# A minibinder for a Catenulispora beta/gamma crystallin domain protein

The target is a Streptomyces killer toxin-like beta/gamma crystallin domain-containing protein from Catenulispora.

Target sequence: MKRTARLAGMLLASGGLLVISPVATQAATRTATTGVVTPAVTRHCASNEVELYTASTNVHTCLLGGYAHSVNFYECNFDWVNTGNNWVAFTWGVNNYSSYQPGMAPWTTWSIGQPVCIGRIDIDT

Starting binder sequence: MFSEKEIIKFLKDYFSVEEEDIKNSFSVKDEGKKQYLYVSAKGKGYNFEIIYDKETKKYDIFRII

The two are predicted to dock like this:
């Protein structure tokens, strides 16, 4: 049984919900018709690391990838997450950890336009 | 030039590292326009790389877990 294949299949099947991917050119993916803000990020962590960035201190937190594993992180003040060469899922919230971000594909940047807390992080390379 | 005392204070305050955990791991490399500080906090499993840009006077701080 493949855990990533099932999650990837659901996310890829839900790719229709992420209309920006197949719409057209790279320019079409920059259209923010839903109001979602995707910041332009420059990664500094190694490609096999998940990167979490804190703008207030200019701190780059780099989490090693590898076999499917979880990190009980439970820290705040992250402005964005970039998955690097990993599938990543996590609990999050503005001042809590009650929301869930389902598995994101490699090389995905995630942000809600303000700092968040991130709780348990599931990582698979 | 960065101040070692200020960096130690930041690591202690922000990342809750113990000073005795990091005091013997400092390594400094000065390369022209940039200065690099490497610190390990083995009790926490953190490795830090801190990069000071002499021209902009800004820091980039990396915590590798």
């Amino acid at each position: 049984m493949k855990r990533t294949a099932r999650l990837a299949g659901m996310l890829l099947a839900s790719g229709g919900l992420l209309v920006i991917s197949p719409v057209a050119t790279q320019a079409a993916t920059r259209t923010a018709t839903t109001g979602v803000v995707t910041p332009a990020v420059t990664r500094h962590c190694a490609s096999n690391e998940v990167e979490l960035y804190t703008a207030s201190t200019n701190v780059h937190t780099c989490l090693l990838g590898g076999y499917a594993h979880s990190v009980n992180f439970y820290e705040c003040n992250f402005d964005w997450v970039n998955t690097g060469n990993n599938w990543v899922a996590f609990t999050w919230g503005v001042n809590n950890y009650s929301s869930y971000q389902p598995g994101m594909a490699p090389w995905t940047t995630w942000s809600i336009g303000q700092p968040v807390c991130i709780g348990r992080i599931d990582i698979d390379t | 030039m960065f101040s070692e005392k200020e960096i130690i204070k930041f690591l202690k305050d922000y990342f809750s590292v113990e000073e005795e955990d990091i005091k013997n791991s400092f390594s400094v490399k000065d390369e022209g326009k940039k200065q690099y500080l490497y610190v390990s906090a083995k009790g926490k499993g953190y490795n830090f790389e801190i990069i000071y840009d002499k021209e902009t006077k800004k820091y980039d701080i990396f915590r590798i877990i």

All structures and binding effects described here are computed estimates, untested by experiment.

## Y46N, Y59F, F62Y and R63D

The first mutant combines Y46N, in the binder's third strand, with Y59F, F62Y and R63D in its fourth. Y46 grazes target E75, Y59 makes a backbone hydrogen bond to target N58, and F62 rests on target H44 and H60. R63 pairs its backbone with target H60 and C62, hydrogen-bonds to T61, lies against T61 and F73, and forms a salt bridge with E75.

Once these edits are made, the binder is predicted to grip the target far more loosely than the starting design does. No reliable pose emerges. Replacing a salt bridge with two neighboring negative charges makes R63D a likely culprit, but the other edits may contribute.

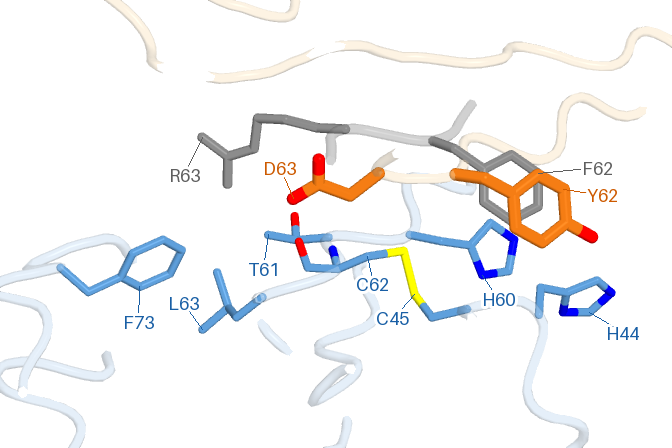
R63D and F62Y are overlaid on the earlier pose near target H44, H60, T61 and F73, with old side chains gray, new ones orange and target residues blue. These views use one predicted model apiece and draw its polar contacts as dashes; the discussion ignores those that don't recur across predictions.

## Y46A, Y59F, F62E and I65L

Y46A, Y59F and F62E revisit three of those positions, and I65L changes the binder's last residue. I65 pairs its backbone with target C62 and L64 and nestles against L63 and F73.

This mutant, set against the starting design, is a much weaker binder in the prediction. Its placement is uncertain. Trading a ring for a charge at 62 and reshaping the side chain at 65 could each spoil packing, though neither is tested alone.

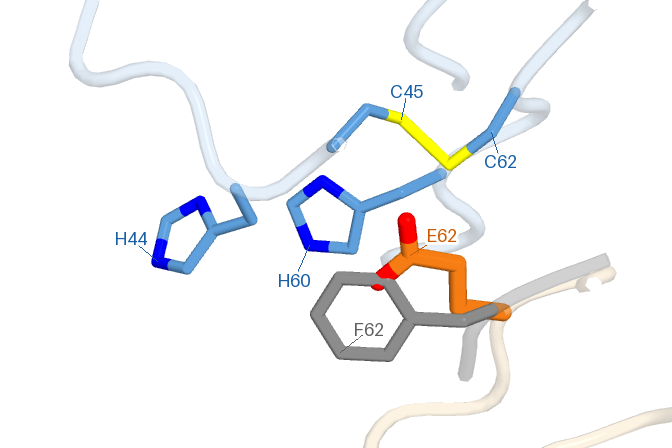
F62E is overlaid on the earlier pose beside target H44, C45, H60 and C62.

## I64V and I65K

I64V shortens a binder side chain that only brushes target E49 and C62. I65K puts a charge where isoleucine meets target L63 and F73.

If the binder takes on both edits, its engagement with the target will likely be impaired. The model finds no dependable pose. Lysine seems poorly suited to that nonpolar patch, although its effect cannot be separated from the valine's.

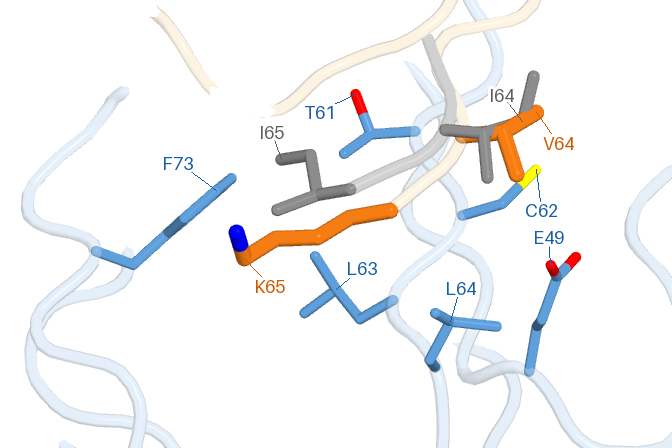
I64V and I65K are overlaid on the earlier pose near target E49, C62, L63 and F73.

## I61T

Binder I61 sits in the middle of the fourth strand, pairing its backbone with target N58 and H60 and leaning on V59. I61T keeps a branched side chain but makes it smaller and polar.

With I61T, the modeled complex seems about as tightly bound as the starting one. The binder adopts a different pose, however, in which T61 hydrogen-bonds to target H44. The tie therefore does not show that threonine can do isoleucine's job, and the edit is not kept.

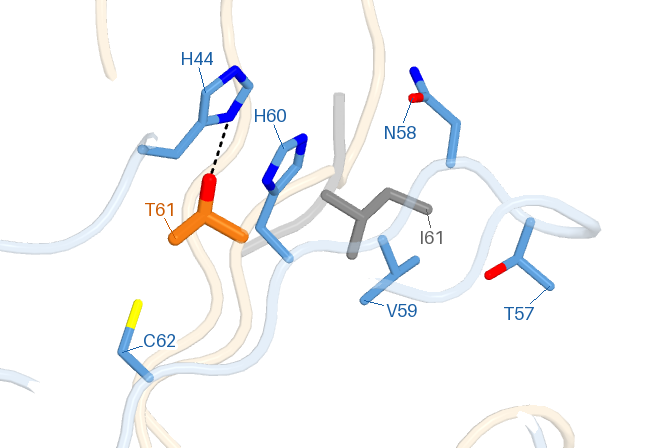
I61T is shown with target H44, N58, V59 and H60.

## D60H

Binder D60, also in the fourth strand, hydrogen-bonds to target N58. D60H exchanges its carboxylate for an imidazole ring.

The edit leaves the binder's predicted hold looser than that of the starting design. No trustworthy pose is obtained. A ring may fit this polar site less well than a carboxylate does.

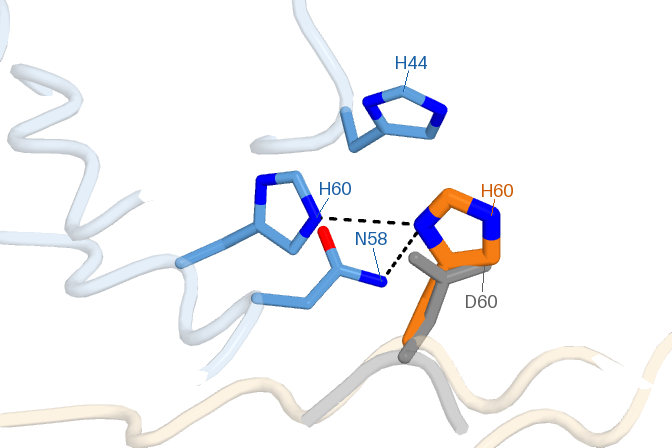
D60H is shown beside target H44, N58 and H60.

## I65W

I65W places a large aromatic side chain at the binder's end, where isoleucine touches target L63 and F73.

The edit leaves the design a weaker binder by prediction, without a well-defined pose. Tryptophan is largely nonpolar, so this patch probably selects for size and shape as well as hydrophobicity.

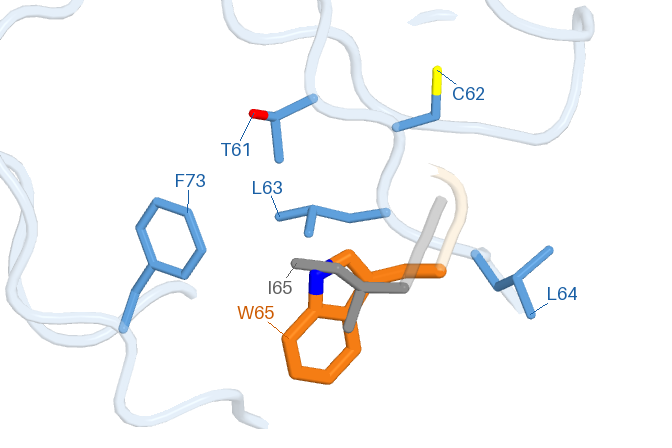
I65W is overlaid on the earlier pose near target C62, L63, L64 and F73.

## Y14A, Y46F, Y59L and R63A

Y14A removes a ring in the binder's first helix that rests on target T57. Y46F and Y59L alter the tyrosines near target E75 and N58, while R63A removes the side chain that reaches target T61, F73 and E75.

Once all four are made, the binder is expected to grip far more loosely than the starting design. It cannot be placed with confidence. The two alanines strip away contacts in separate regions, a plausible cause, but no single edit can be blamed.

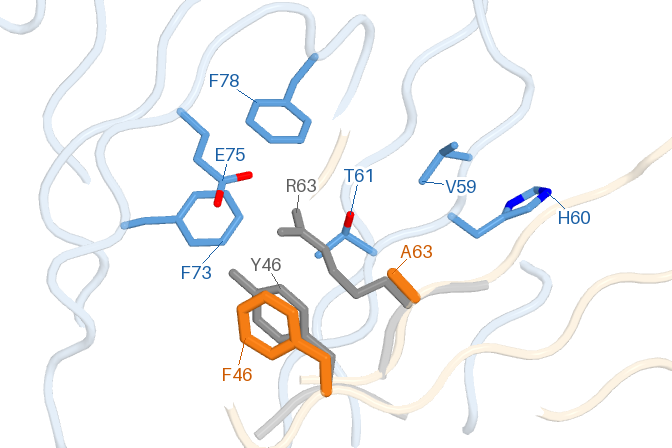
R63A and Y46F are overlaid on the earlier pose near target T61, F73, E75 and F78.

## S3D, I50V, D60E and I64Y

S3D, in a binder loop, and I50V, in the third strand, change residues with no steady target contact. D60E lengthens the acid that bonds to target N58, and I64Y enlarges the residue that skims target E49 and C62.

This mutant, set against the starting design, is a far stronger binder in the prediction. It becomes the best design so far, with all four edits carried forward.

The pose shifts. Binder E60 now lies against target V41, T42, N58 and H60, hydrogen-bonding to T42, its backbone, and H60. Binder Y64 hydrogen-bonds to target R43 and covers target E49 and C62. Target R43 also gains a salt bridge with the binder's own E49 and packing from binder F62. D3 and V50 remain out of contact. The longer side chains at 60 and 64 probably help by reaching this target loop, though neither edit is isolated.

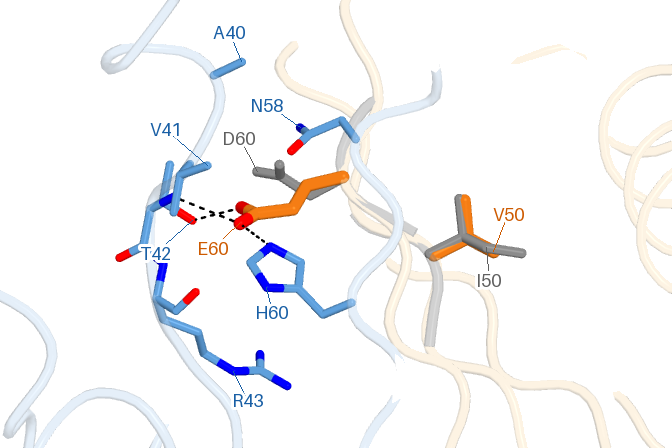
D60E and I50V are shown with the old binder overlaid on the new pose, near target V41, T42, R43, N58 and H60.

## K29N and K42L

K29N and K42L remove positive charges from the binder's first strand and a loop. Neither lysine contacts the target consistently.

If the binder takes on this pair, its engagement will likely be impaired relative to the best design so far. The new residues make no steady contacts either, but the pose shifts. Target R43 loses its contacts with binder E49 and F62, and target F73 loses binder R63. Those losses may account for the decline, though why the edits cause them is unclear.

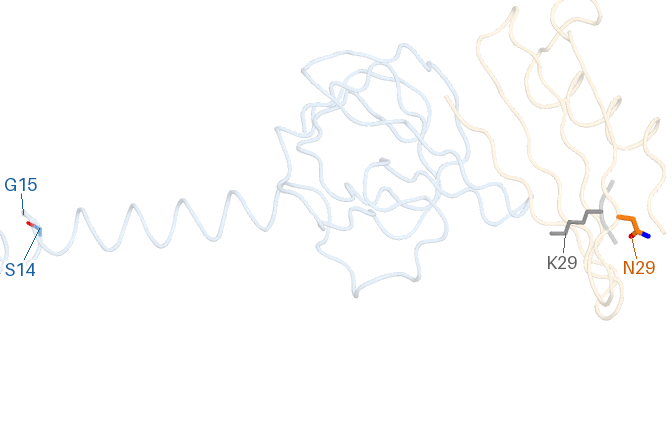
K29N is shown with target S14 and G15.

## V39A

V39A trims a side chain in the binder's second strand that has no steady contact with the target.

With V39A, the modeled complex seems more tightly bound than the best design so far, and the edit is kept. A39 makes no steady contact either. In the shifted pose, binder Y14 gains a hydrogen bond to target T57 and packing on V59, while binder Y64 slips off target E49. The benefit appears indirect, perhaps from better seating of the helix.

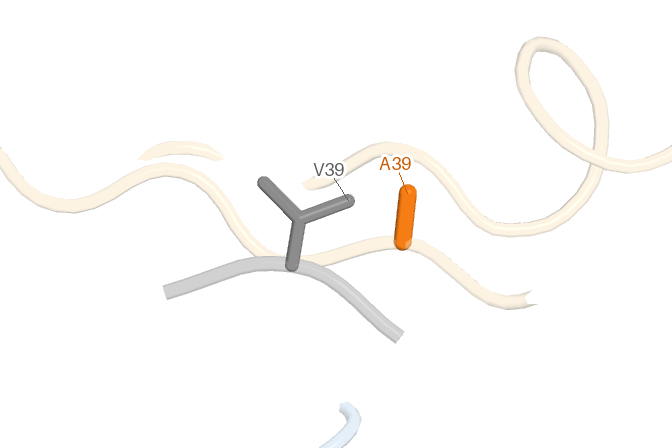
V39A is shown with no target residue close enough to be drawn.

## I61L

I61L swaps one isomer for another at the binder position that rests on target V59 and pairs with the backbone of N58 and H60.

The edit leaves the predicted hold much looser than that of the best design so far. The pose shifts, yet L61 keeps the same partners, so the contacts do not explain the drop. Isoleucine branches next to the backbone, as threonine does, which generally favors strands and may matter here.

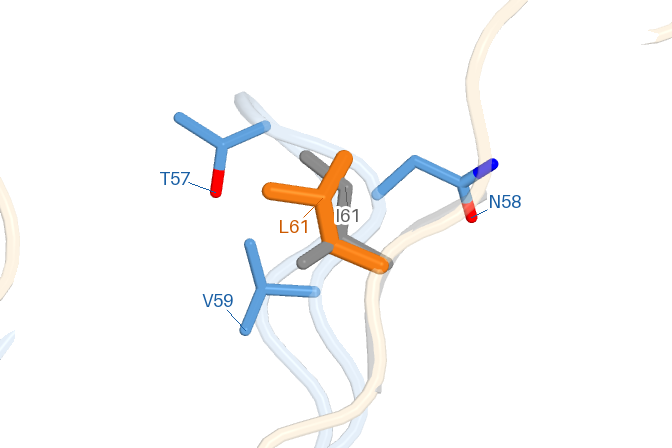
I61L is shown beside target T57, N58 and V59.

## I61L and F62V

Here I61L is paired with F62V, which shrinks the binder ring lying on target R43, H44 and H60.

The pair leaves the binder weaker, by prediction, than the best design so far, though the drop is smaller than with I61L alone. In the shifted pose, L61 retains its partners, V62 touches target H44 and H60 but misses R43, and binder E60 gains packing on H44. Valine's preference for strands might partly offset the leucine, but the contacts do not settle this.

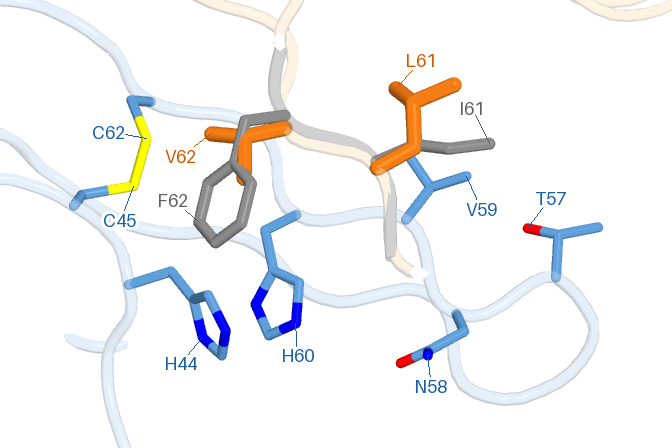
I61L and F62V are shown with target H44, N58, V59 and H60.

## K34Y, I51L, E60D and F62H

K34Y changes a residue in the binder's second strand with no steady target contact, and I51L one in the third that grazes target R43. E60D shortens the acid bonded to target T42 and H60, and F62H makes the neighboring ring smaller and polar.

Once these edits are made, the binder is predicted to grip far more loosely than the best design so far. The pose shifts, and Y34 and L51 make no steady contact. Binder D60 and H62 both hydrogen-bond to target H44, and H62 still rests on target H44 and H60, but their links to T42 and R43 are gone. Losing that reach is a likely cause, although the four edits cannot be disentangled.

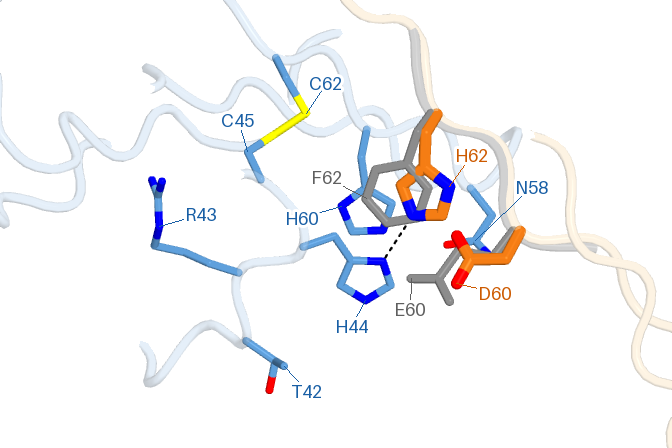
E60D and F62H are shown with target T42, R43, H44 and H60.

## E60Y

E60Y alone replaces the binder glutamate that hydrogen-bonds to target T42 and H60 and lies against N58.

This mutant, set against the best design so far, is a weaker binder in the model. The pose shifts, and Y60 only skims target H44, N58 and H60, with none of the glutamate's hydrogen bonds. Together with D60H, this suggests that the site prefers a carboxylate to a ring.

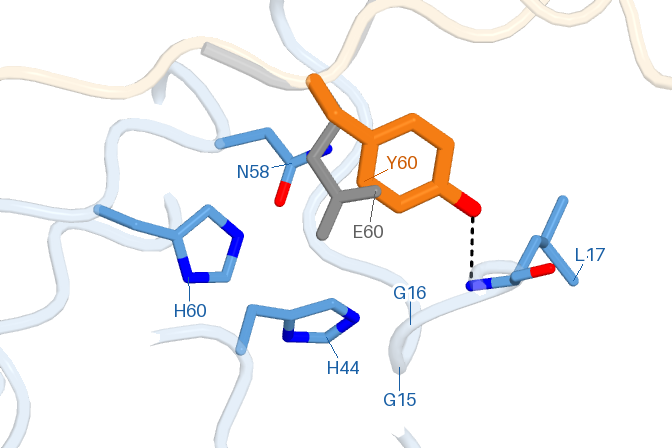
E60Y is shown with the old binder overlaid on the new pose, near target H44, N58 and H60.

## R63K

R63K preserves the positive charge of the binder residue that meets target T61, F73 and E75.

If the binder takes on R63K, its engagement will likely be severely impaired relative to the best design so far. K63 retains the backbone pairing, the packing on target T61 and the salt bridge to E75, but loses the hydrogen bond to T61 and the contact with F73. As the pose shifts, binder Y46 gains a hydrogen bond to target E75, and binder Y14 leaves target V59. Charge alone appears insufficient: arginine's flat guanidinium group can donate several hydrogen bonds while lying against a ring.

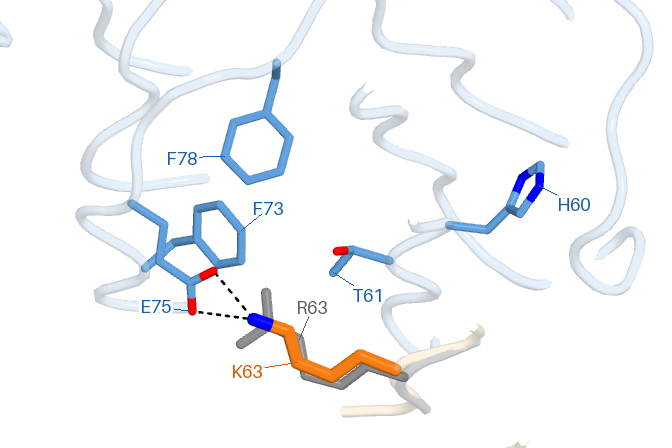
R63K is shown beside target T61, F73, E75 and F78.

## F2M and S27K

F2M lies in a loop at the binder's start, and S27K in its first strand. Neither original residue touches the target steadily.

With both edits, the modeled complex seems more tightly bound than the best design so far, and both are kept. The pose shifts, but neither M2 nor K27 makes a steady contact, so direct interactions do not explain the gain.

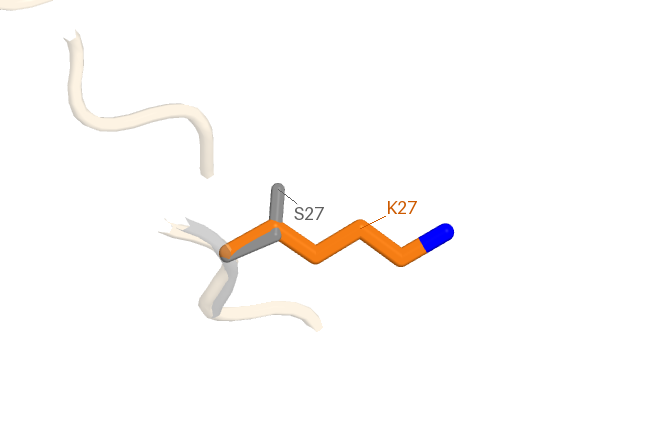
S27K is shown with the old binder overlaid on the new pose and no target residue close enough to be drawn.

## What the predictions favor

The best design overall carries F2M, S3D, S27K, V39A, I50V, D60E and I64Y. It has a confidently modeled interface and is predicted to bind far more strongly than the starting design.

Final binder sequence: MMDEKEIIKFLKDYFSVEEEDIKNSFKVKDEGKKQYLYASAKGKGYNFEVIYDKETKKYEIFRYI

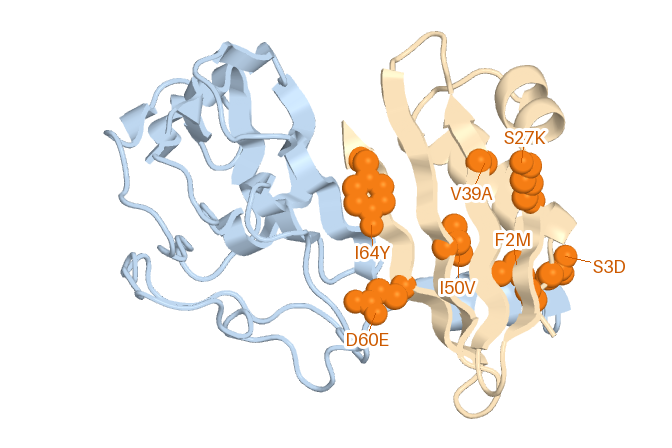
The final complex is shown with the target pale blue, the binder pale orange and side chains that differ from the start as orange spheres.

The predictions favor a binder strand that pairs with the target backbone from N58 to L64, through binder positions 59, 61, 63 and 65. Along one face, they favor isoleucine at 61 against target V59, arginine at 63 for target T61, F73 and E75, and a compact nonpolar isoleucine at 65 against target L63. Aromatic residues in the binder's helix extend this surface: F10 meets target L7, L11, T57 and V59, Y14 meets T57 and V59, and F15 meets V59.

On the other face, the favored side chains reach the target's loop from V41 to H44. Glutamate at 60 hydrogen-bonds to target T42, H60 and the R43 backbone, while binder F62, Y64 and E49 engage R43 through packing, a hydrogen bond and a salt bridge. Support for the residues at 62 and 64 comes only from combined edits.

The predictions argue against histidine or tyrosine at 60, tryptophan at 65, and even the conservative-looking leucine at 61 or lysine at 63. Edits away from the interface also move the pose and can raise or lower predicted binding, so each needs to be judged in the whole complex.